# Editing a minibinder against a Lactobacillaceae flavodoxin-like protein

## The starting design

The starting design is a 94-residue minibinder that lays its second and third helices against the target, a flavodoxin-like domain-containing protein from Lactobacillaceae. All structures and binding changes here are computational predictions, not experimental observations.

Target sequence: MQIYINYVSIDGHNLELAEFLQAQFDKTNSVSLGSCSPQTLTKLKPGNLLILVPATYGSGEIAAPGLTMYQALSKWQGQDVYFWVLGIGDQGYGDDFCQAVLTFDQALAQTGARRLQSPLLLDYELDQANEELVCQQLNHLKEVLANE

Starting binder sequence: LREELEEALDEIVGEAEDVDEAKRGYDRKLNDKFKETVKKTGYIGFVLDQFMQLIAAGNAAESKEELVENMTRAFEENEENFEIIDEMAEERSQ

On helix 2, binder R24 and D27 meet target strand residue Y7, with R24 also reaching L33, and R28 forms a salt bridge with target E19. Binder N31, F34 and K35 lie along the target loop running from S9 to G12.

From helix 3, binder L48, M52 and I55 surround target I10, while I55, A56 and N59 contact target P65. Just beyond, binder E62 hydrogen-bonds to target Q39.

Each trial edits the parent, the best design so far.

## Trial 1: L48->M

Were the binder to take on L48->M, the predicted result would be essentially no change in binding. Methionine covers target I10 and Y57 just as leucine does, suggesting that either medium-sized hydrophobic side chain suits this spot on helix 3. The parent keeps L48.

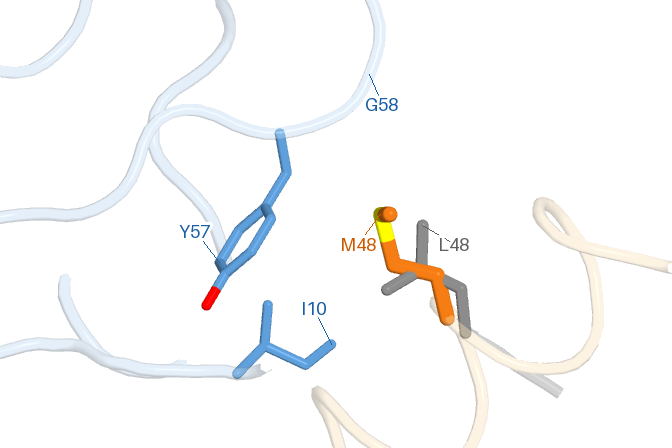
L48->M beside target I10, Y57 and G58, with the old side chain gray, the new one orange and target residues blue. Only one of the repeated predictions is pictured each time, with dashes for its possible hydrogen bonds; only those that persist from model to model count as bonds in the text.

## Trial 2: R24->E + K35->Y

LOG variant=R24->E + K35->Y outcome: binder predicted to be far looser than the parent. Binder R24 rests on target Y7 and L33 and hydrogen-bonds to the L33 backbone, while K35 bonds to the backbone of target D11. The edits reverse one charge and remove another beside an acidic residue. Either could matter, but the variant has no reliable placement to inspect, and it is dropped.

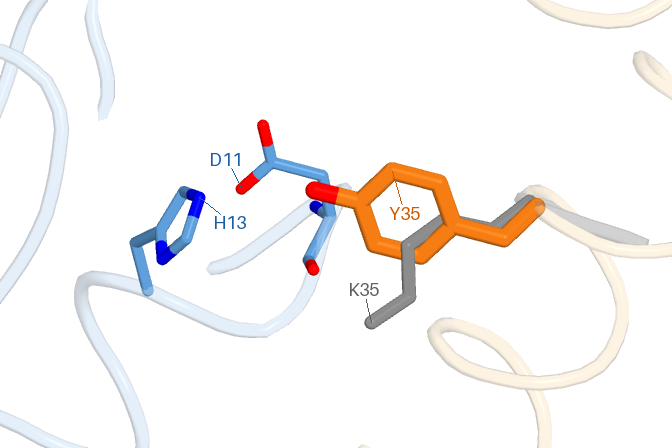
K35->Y near target D11 and H13, with the variant overlaid on the parent's pose.

## Trial 3: D20->N + K23->L

The D20->N + K23->L variant's predicted engagement with the target fades. On helix 2, D20 has no lasting target contact and K23 only grazes target Y7 and S35. The variant's position is uncertain, and such sparse contacts do not explain the loss. Neither edit is kept.

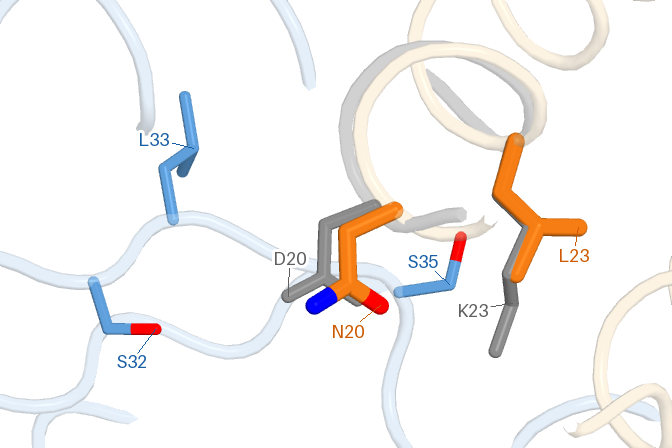
K23->L and D20->N near target S32, L33 and S35.

## Trial 4: I55->D + A56->R

I55->D + A56->R in helix 3 strongly disfavors binding in the model. Binder I55 sits against target I10 and P65, and A56 against P65. Putting charges on this nonpolar patch probably costs hydration without supplying partners, though no dependable pose emerges to confirm it. The parent stands.

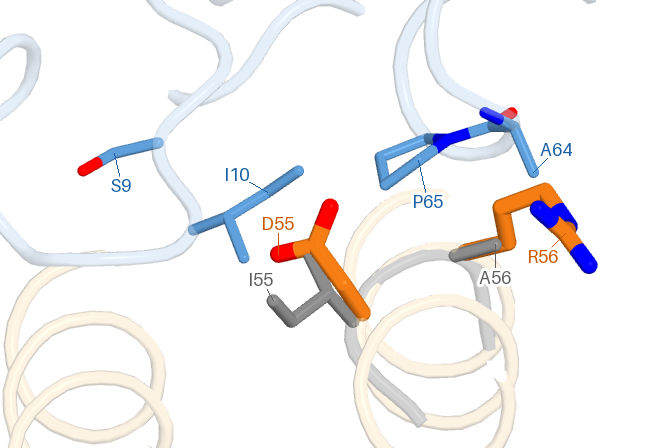
I55->D and A56->R superimposed on the parent's pose, with target S9, I10, A64 and P65.

## Trial 5: R28->L + E62->T

With R28->L + E62->T, the expected result is a loss of binding. Leucine might preserve binder R28's contact with target L15, but cannot form its salt bridge with E19. Threonine may be too short to replace E62's hydrogen bond to target Q39. With docking uncertain, the two effects cannot be separated, and both edits are discarded.

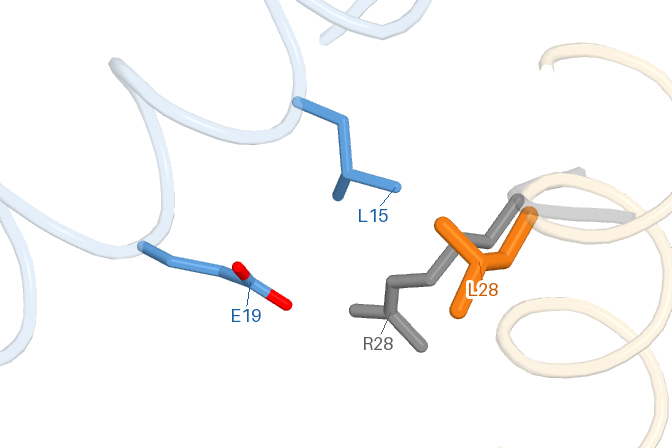
R28->L beside target L15 and E19.

## Trial 6: F34->S + D49->E

LOG variant=F34->S + D49->E outcome: binder predicted to be looser than the parent. Binder F34 covers target I10 and D11, whereas D49 makes no consistent contact. Losing the aromatic ring is the more obvious suspect, but the edits come together and the variant is not placed with confidence. The parent is unchanged.

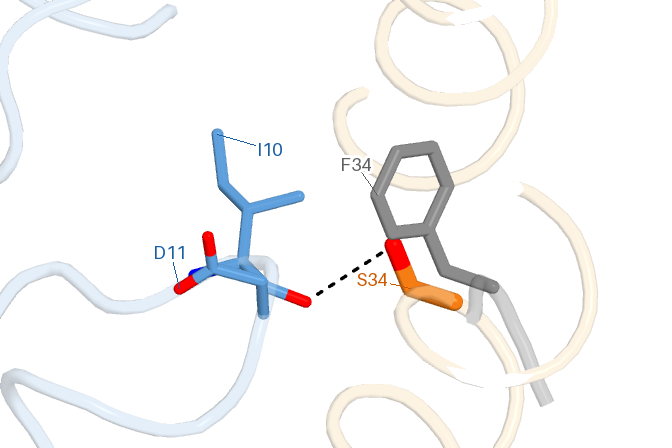
F34->S beside target I10 and D11.

## Trial 7: M52->Q

The M52->Q variant's predicted engagement with the target intensifies. Glutamine retains methionine's contacts with target I10 and A63, reaches A64 and hydrogen-bonds to its backbone. The likely advantage is a side chain of similar length whose amide tip can satisfy an exposed backbone group.

Binder N59 meanwhile loses its hydrogen bonds to target S35 and the P65 backbone, and simply leans on S35. The design still comes out ahead, so Q52 enters the parent.

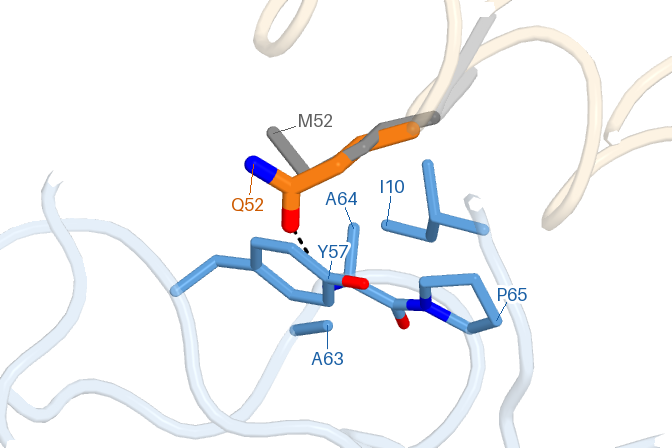
M52->Q among target I10, Y57, A63, A64 and P65.

## Trial 8: R24->V + N59->A

R24->V + N59->A favors binding in the model. In this parent, binder R24 touches target L33 and bonds to its backbone. Valine gives up that bond but fits against both Y7 and L33, a plausible match for two largely nonpolar side chains.

Alanine at binder 59 only brushes target S35 and C36, where asparagine had already lost its hydrogen bonds. Binder K35 also loses its bond to the target D11 backbone. Neither edit can be credited alone, and both are carried forward.

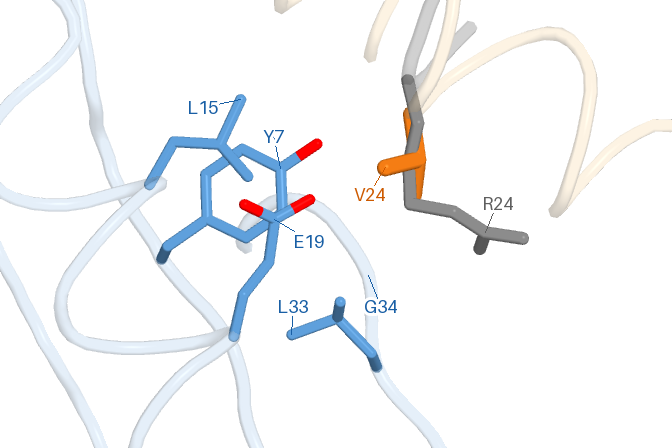
R24->V with target Y7, L15, E19, L33 and G34.

## Trial 9: N31->T + E62->L

Were the binder to take on N31->T + E62->L, a large loss of binding would be expected. Binder N31 hydrogen-bonds to the backbone of the target's S9 to G12 loop, which shorter, branched threonine may not reach. Leucine cannot reproduce E62's bond to target Q39. The model finds no convincing arrangement, and the pair is dropped.

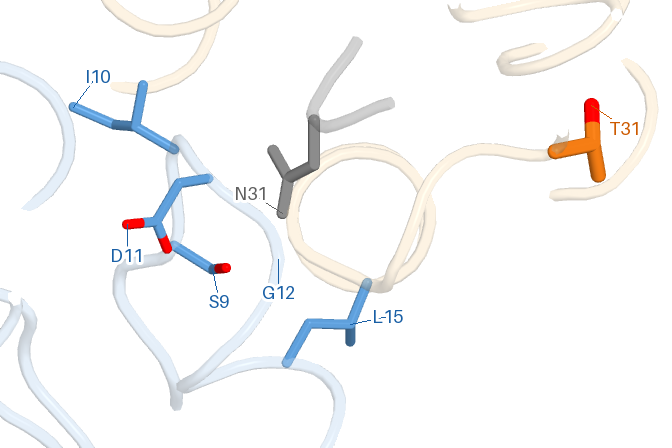
N31->T overlaid on the parent's pose, with target S9, I10, D11, G12 and L15.

## Trial 10: F51->S

LOG variant=F51->S outcome: binder predicted to be far looser than the parent. Both residues make only glancing contact with target I10, but the surroundings shift. Binder F34 loses I10 and D11, and K35 loses D11, while binder D49 and Q52 pick up target Y57.

This suggests that F51 supports the interface indirectly, perhaps by bracing helix 3 against helix 2. F51 stays.

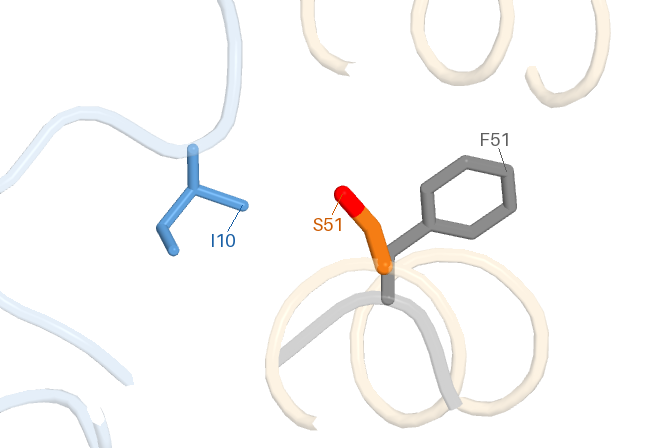
F51->S near target I10.

## Trial 11: R28->N + Q52->P

The R28->N + Q52->P variant's predicted engagement falls sharply, and no trustworthy pose remains. Asparagine cannot keep the salt bridge to target E19. Proline removes the amide that bonds to the target A64 backbone and is also liable to distort helix 3. Either could explain the result, and neither is kept.

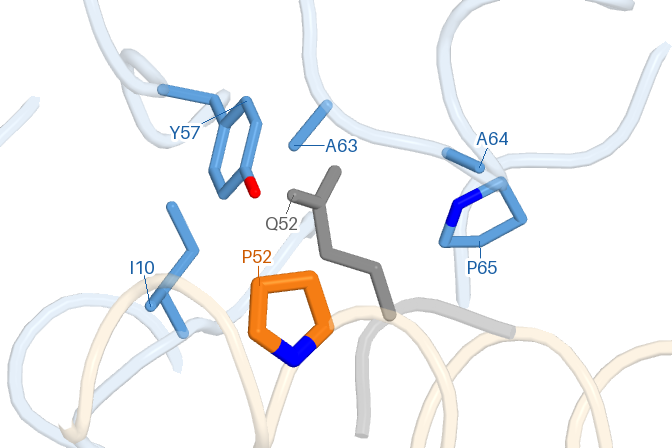
Q52->P among target I10, Y57, A63, A64 and P65.

## Trial 12: D27->S + I55->A

D27->S + I55->A strongly disfavors binding in the model. Binder D27 lies against target Y7 and hydrogen-bonds to it, while I55 spans target I10 and P65. Shrinking both probably leaves gaps under each helix, although the new contacts cannot be established. The parent stands.

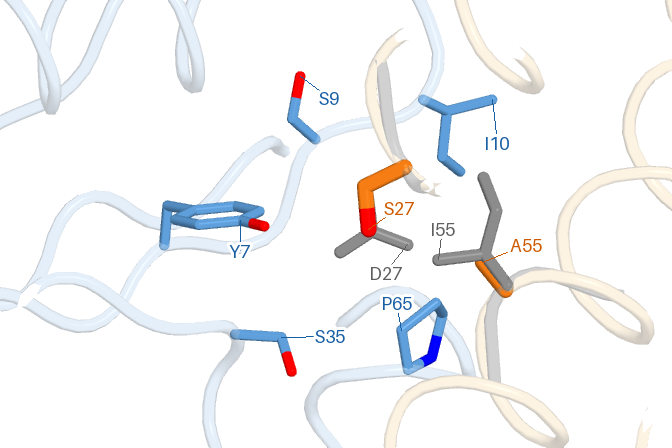
D27->S and I55->A superimposed on the parent's pose, with target Y7, S9, I10, S35 and P65.

## Trial 13: I55->H + G58->V

With I55->H + G58->V, the predicted result is an improvement in binding. Histidine keeps isoleucine's contacts with target I10 and P65, and its flat ring may sit well against proline. Binder position 58 has no persistent target contact before or after, though replacing glycine could steady helix 3.

Binder N31 loses its contacts with the target S9 side chain and its bond to the G12 backbone, so the contacts alone do not explain the gain. Both edits join the parent, with their separate contributions unknown.

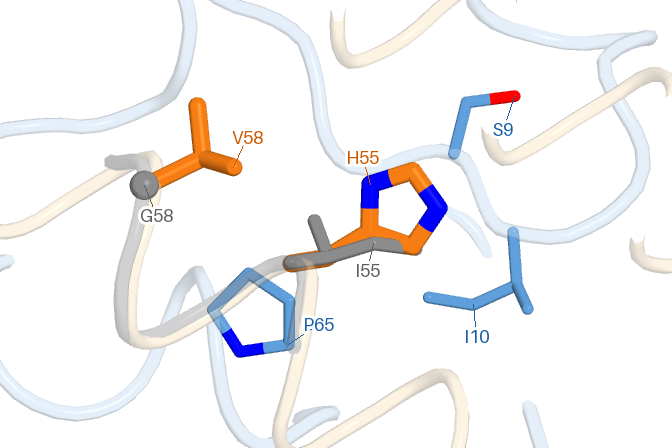
I55->H and G58->V with target S9, I10 and P65.

## Trial 14: K23->M + N31->E

LOG variant=K23->M + N31->E outcome: binder predicted to be far looser than the parent. Methionine, like lysine, only skims target Y7 and S35. Glutamate at binder 31 touches more of the target, including L15, and hydrogen-bonds to S9, but loses asparagine's bonds to the S9 and I10 backbone.

A carboxylate cannot donate hydrogen bonds as an amide does, and this one lies near acidic target D11. That may outweigh the wider contact, although the edit is not tested alone. The pair is dropped.

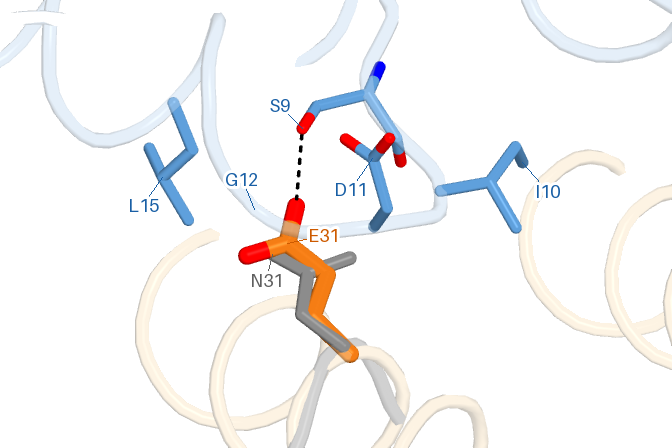
N31->E against target S9, I10, D11, G12 and L15.

## Trial 15: L30->F + A56->K

The L30->F + A56->K variant's predicted engagement fades markedly. Binder position 30 stays at the fringe of target I10. Binder A56 fits against target A64, whereas lysine only brushes A64 and P65, and binder V24 loses target Y7. The larger side chains may disturb how the helices sit, and neither is kept.

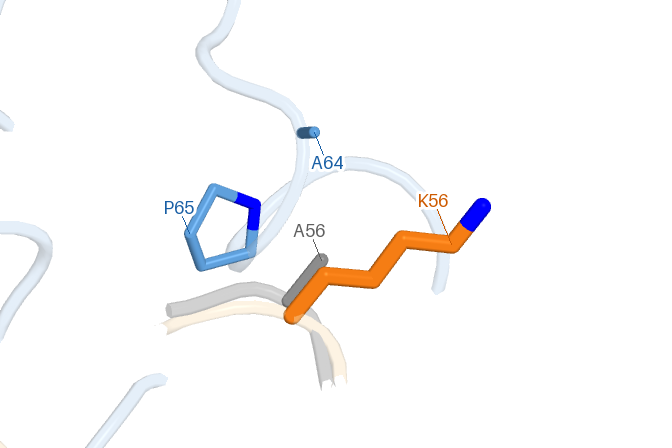
A56->K near target A64 and P65.

## Trial 16: D27->R

D27->R in helix 2 strongly disfavors binding in the model, leaving the binder without a well-defined position. Aspartate touches target Y7 and hydrogen-bonds to it. Arginine is much longer, oppositely charged and a donor rather than an acceptor. Together with the serine variant in trial 12, this suggests a need for aspartate's particular reach and chemistry. D27 stays.

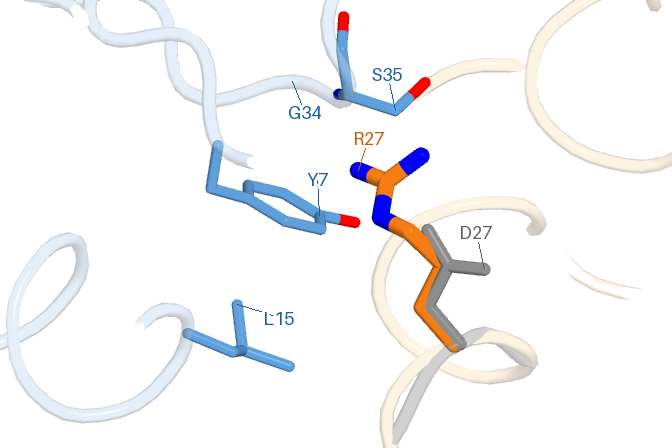
D27->R overlaid on the parent's pose, with target Y7, L15, G34 and S35.

## Trial 17: A56->R

Were the binder to take on A56->R, the predicted result would be a loss of binding. Alanine's close fit against target A64 gives way to slight contact with A64 and P65. Tested alone, this edit suggests that a long, positive side chain suits the spot poorly, consistent with trials 4 and 15. A56 stays.

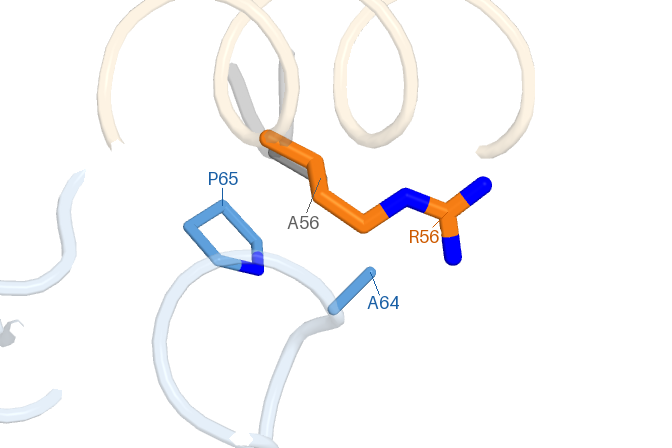
A56->R near target A64 and P65.

## Trial 18: F51->L + H55->S

LOG variant=F51->L + H55->S outcome: binder predicted to be far looser than the parent. Leucine, like phenylalanine, hardly touches target I10, and serine at binder 55 keeps target P65 but loses I10. Binder N31 regains hydrogen bonds to target S9 and the G12 backbone, yet these do not rescue the design. Reduced bulk around I10, weaker support from position 51, or both may be responsible. The parent stands.

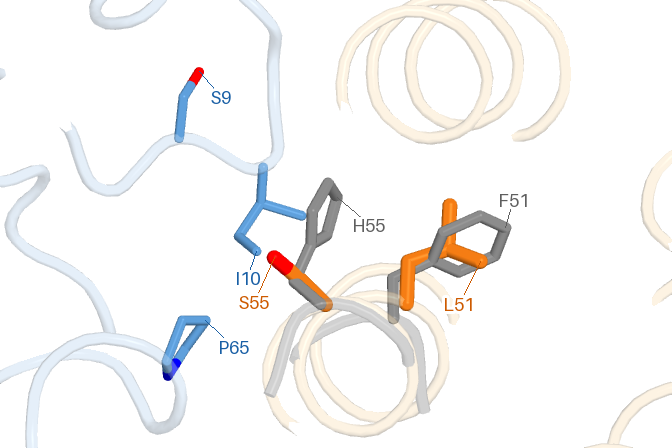
H55->S and F51->L with target S9, I10 and P65.

## The final design

The best design comes from trial 13 and carries R24->V + M52->Q + I55->H + G58->V + N59->A. It is predicted to bind far better than the start, with a confidently modelled interface.

Final binder sequence: LREELEEALDEIVGEAEDVDEAKVGYDRKLNDKFKETVKKTGYIGFVLDQFQQLHAAVAAAESKEELVENMTRAFEENEENFEIIDEMAEERSQ

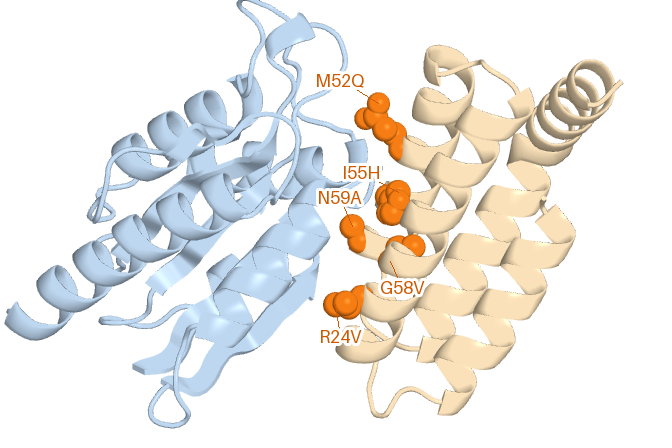
The final complex, with the target pale blue, the binder pale orange and side chains that differ from the start shown as orange spheres.

## What this target wants from a binder

The predictions favor enclosing target I10 with substantial side chains: an aromatic at binder 34, leucine or methionine at 48, glutamine at 52 and histidine or isoleucine at 55. Phenylalanine at 51 appears to support this arrangement from behind. The clearest gain comes from Q52, which combines packing with a hydrogen bond to the target A64 backbone.

The favored design also keeps specific polar partners: binder D27 for target Y7, N31 for the S9 and I10 backbone, R28 for E19 and E62 for Q39, with K35 resting on D11. Of these, only D27 is tested alone. Compact nonpolar residues complete the surface, with binder V24 on target Y7 and L33, A56 on A64 and A59 on P65.

The predictions argue against arginine at binder 27, long positive side chains at 56 and serine at 51. Paired edits also caution against very small residues at 34 or 55, replacing the amide at 31 and putting proline in helix 3. Extra contacts or hydrogen bonds do not by themselves improve predicted binding, and a residue that scarcely meets the target can still be important to keep.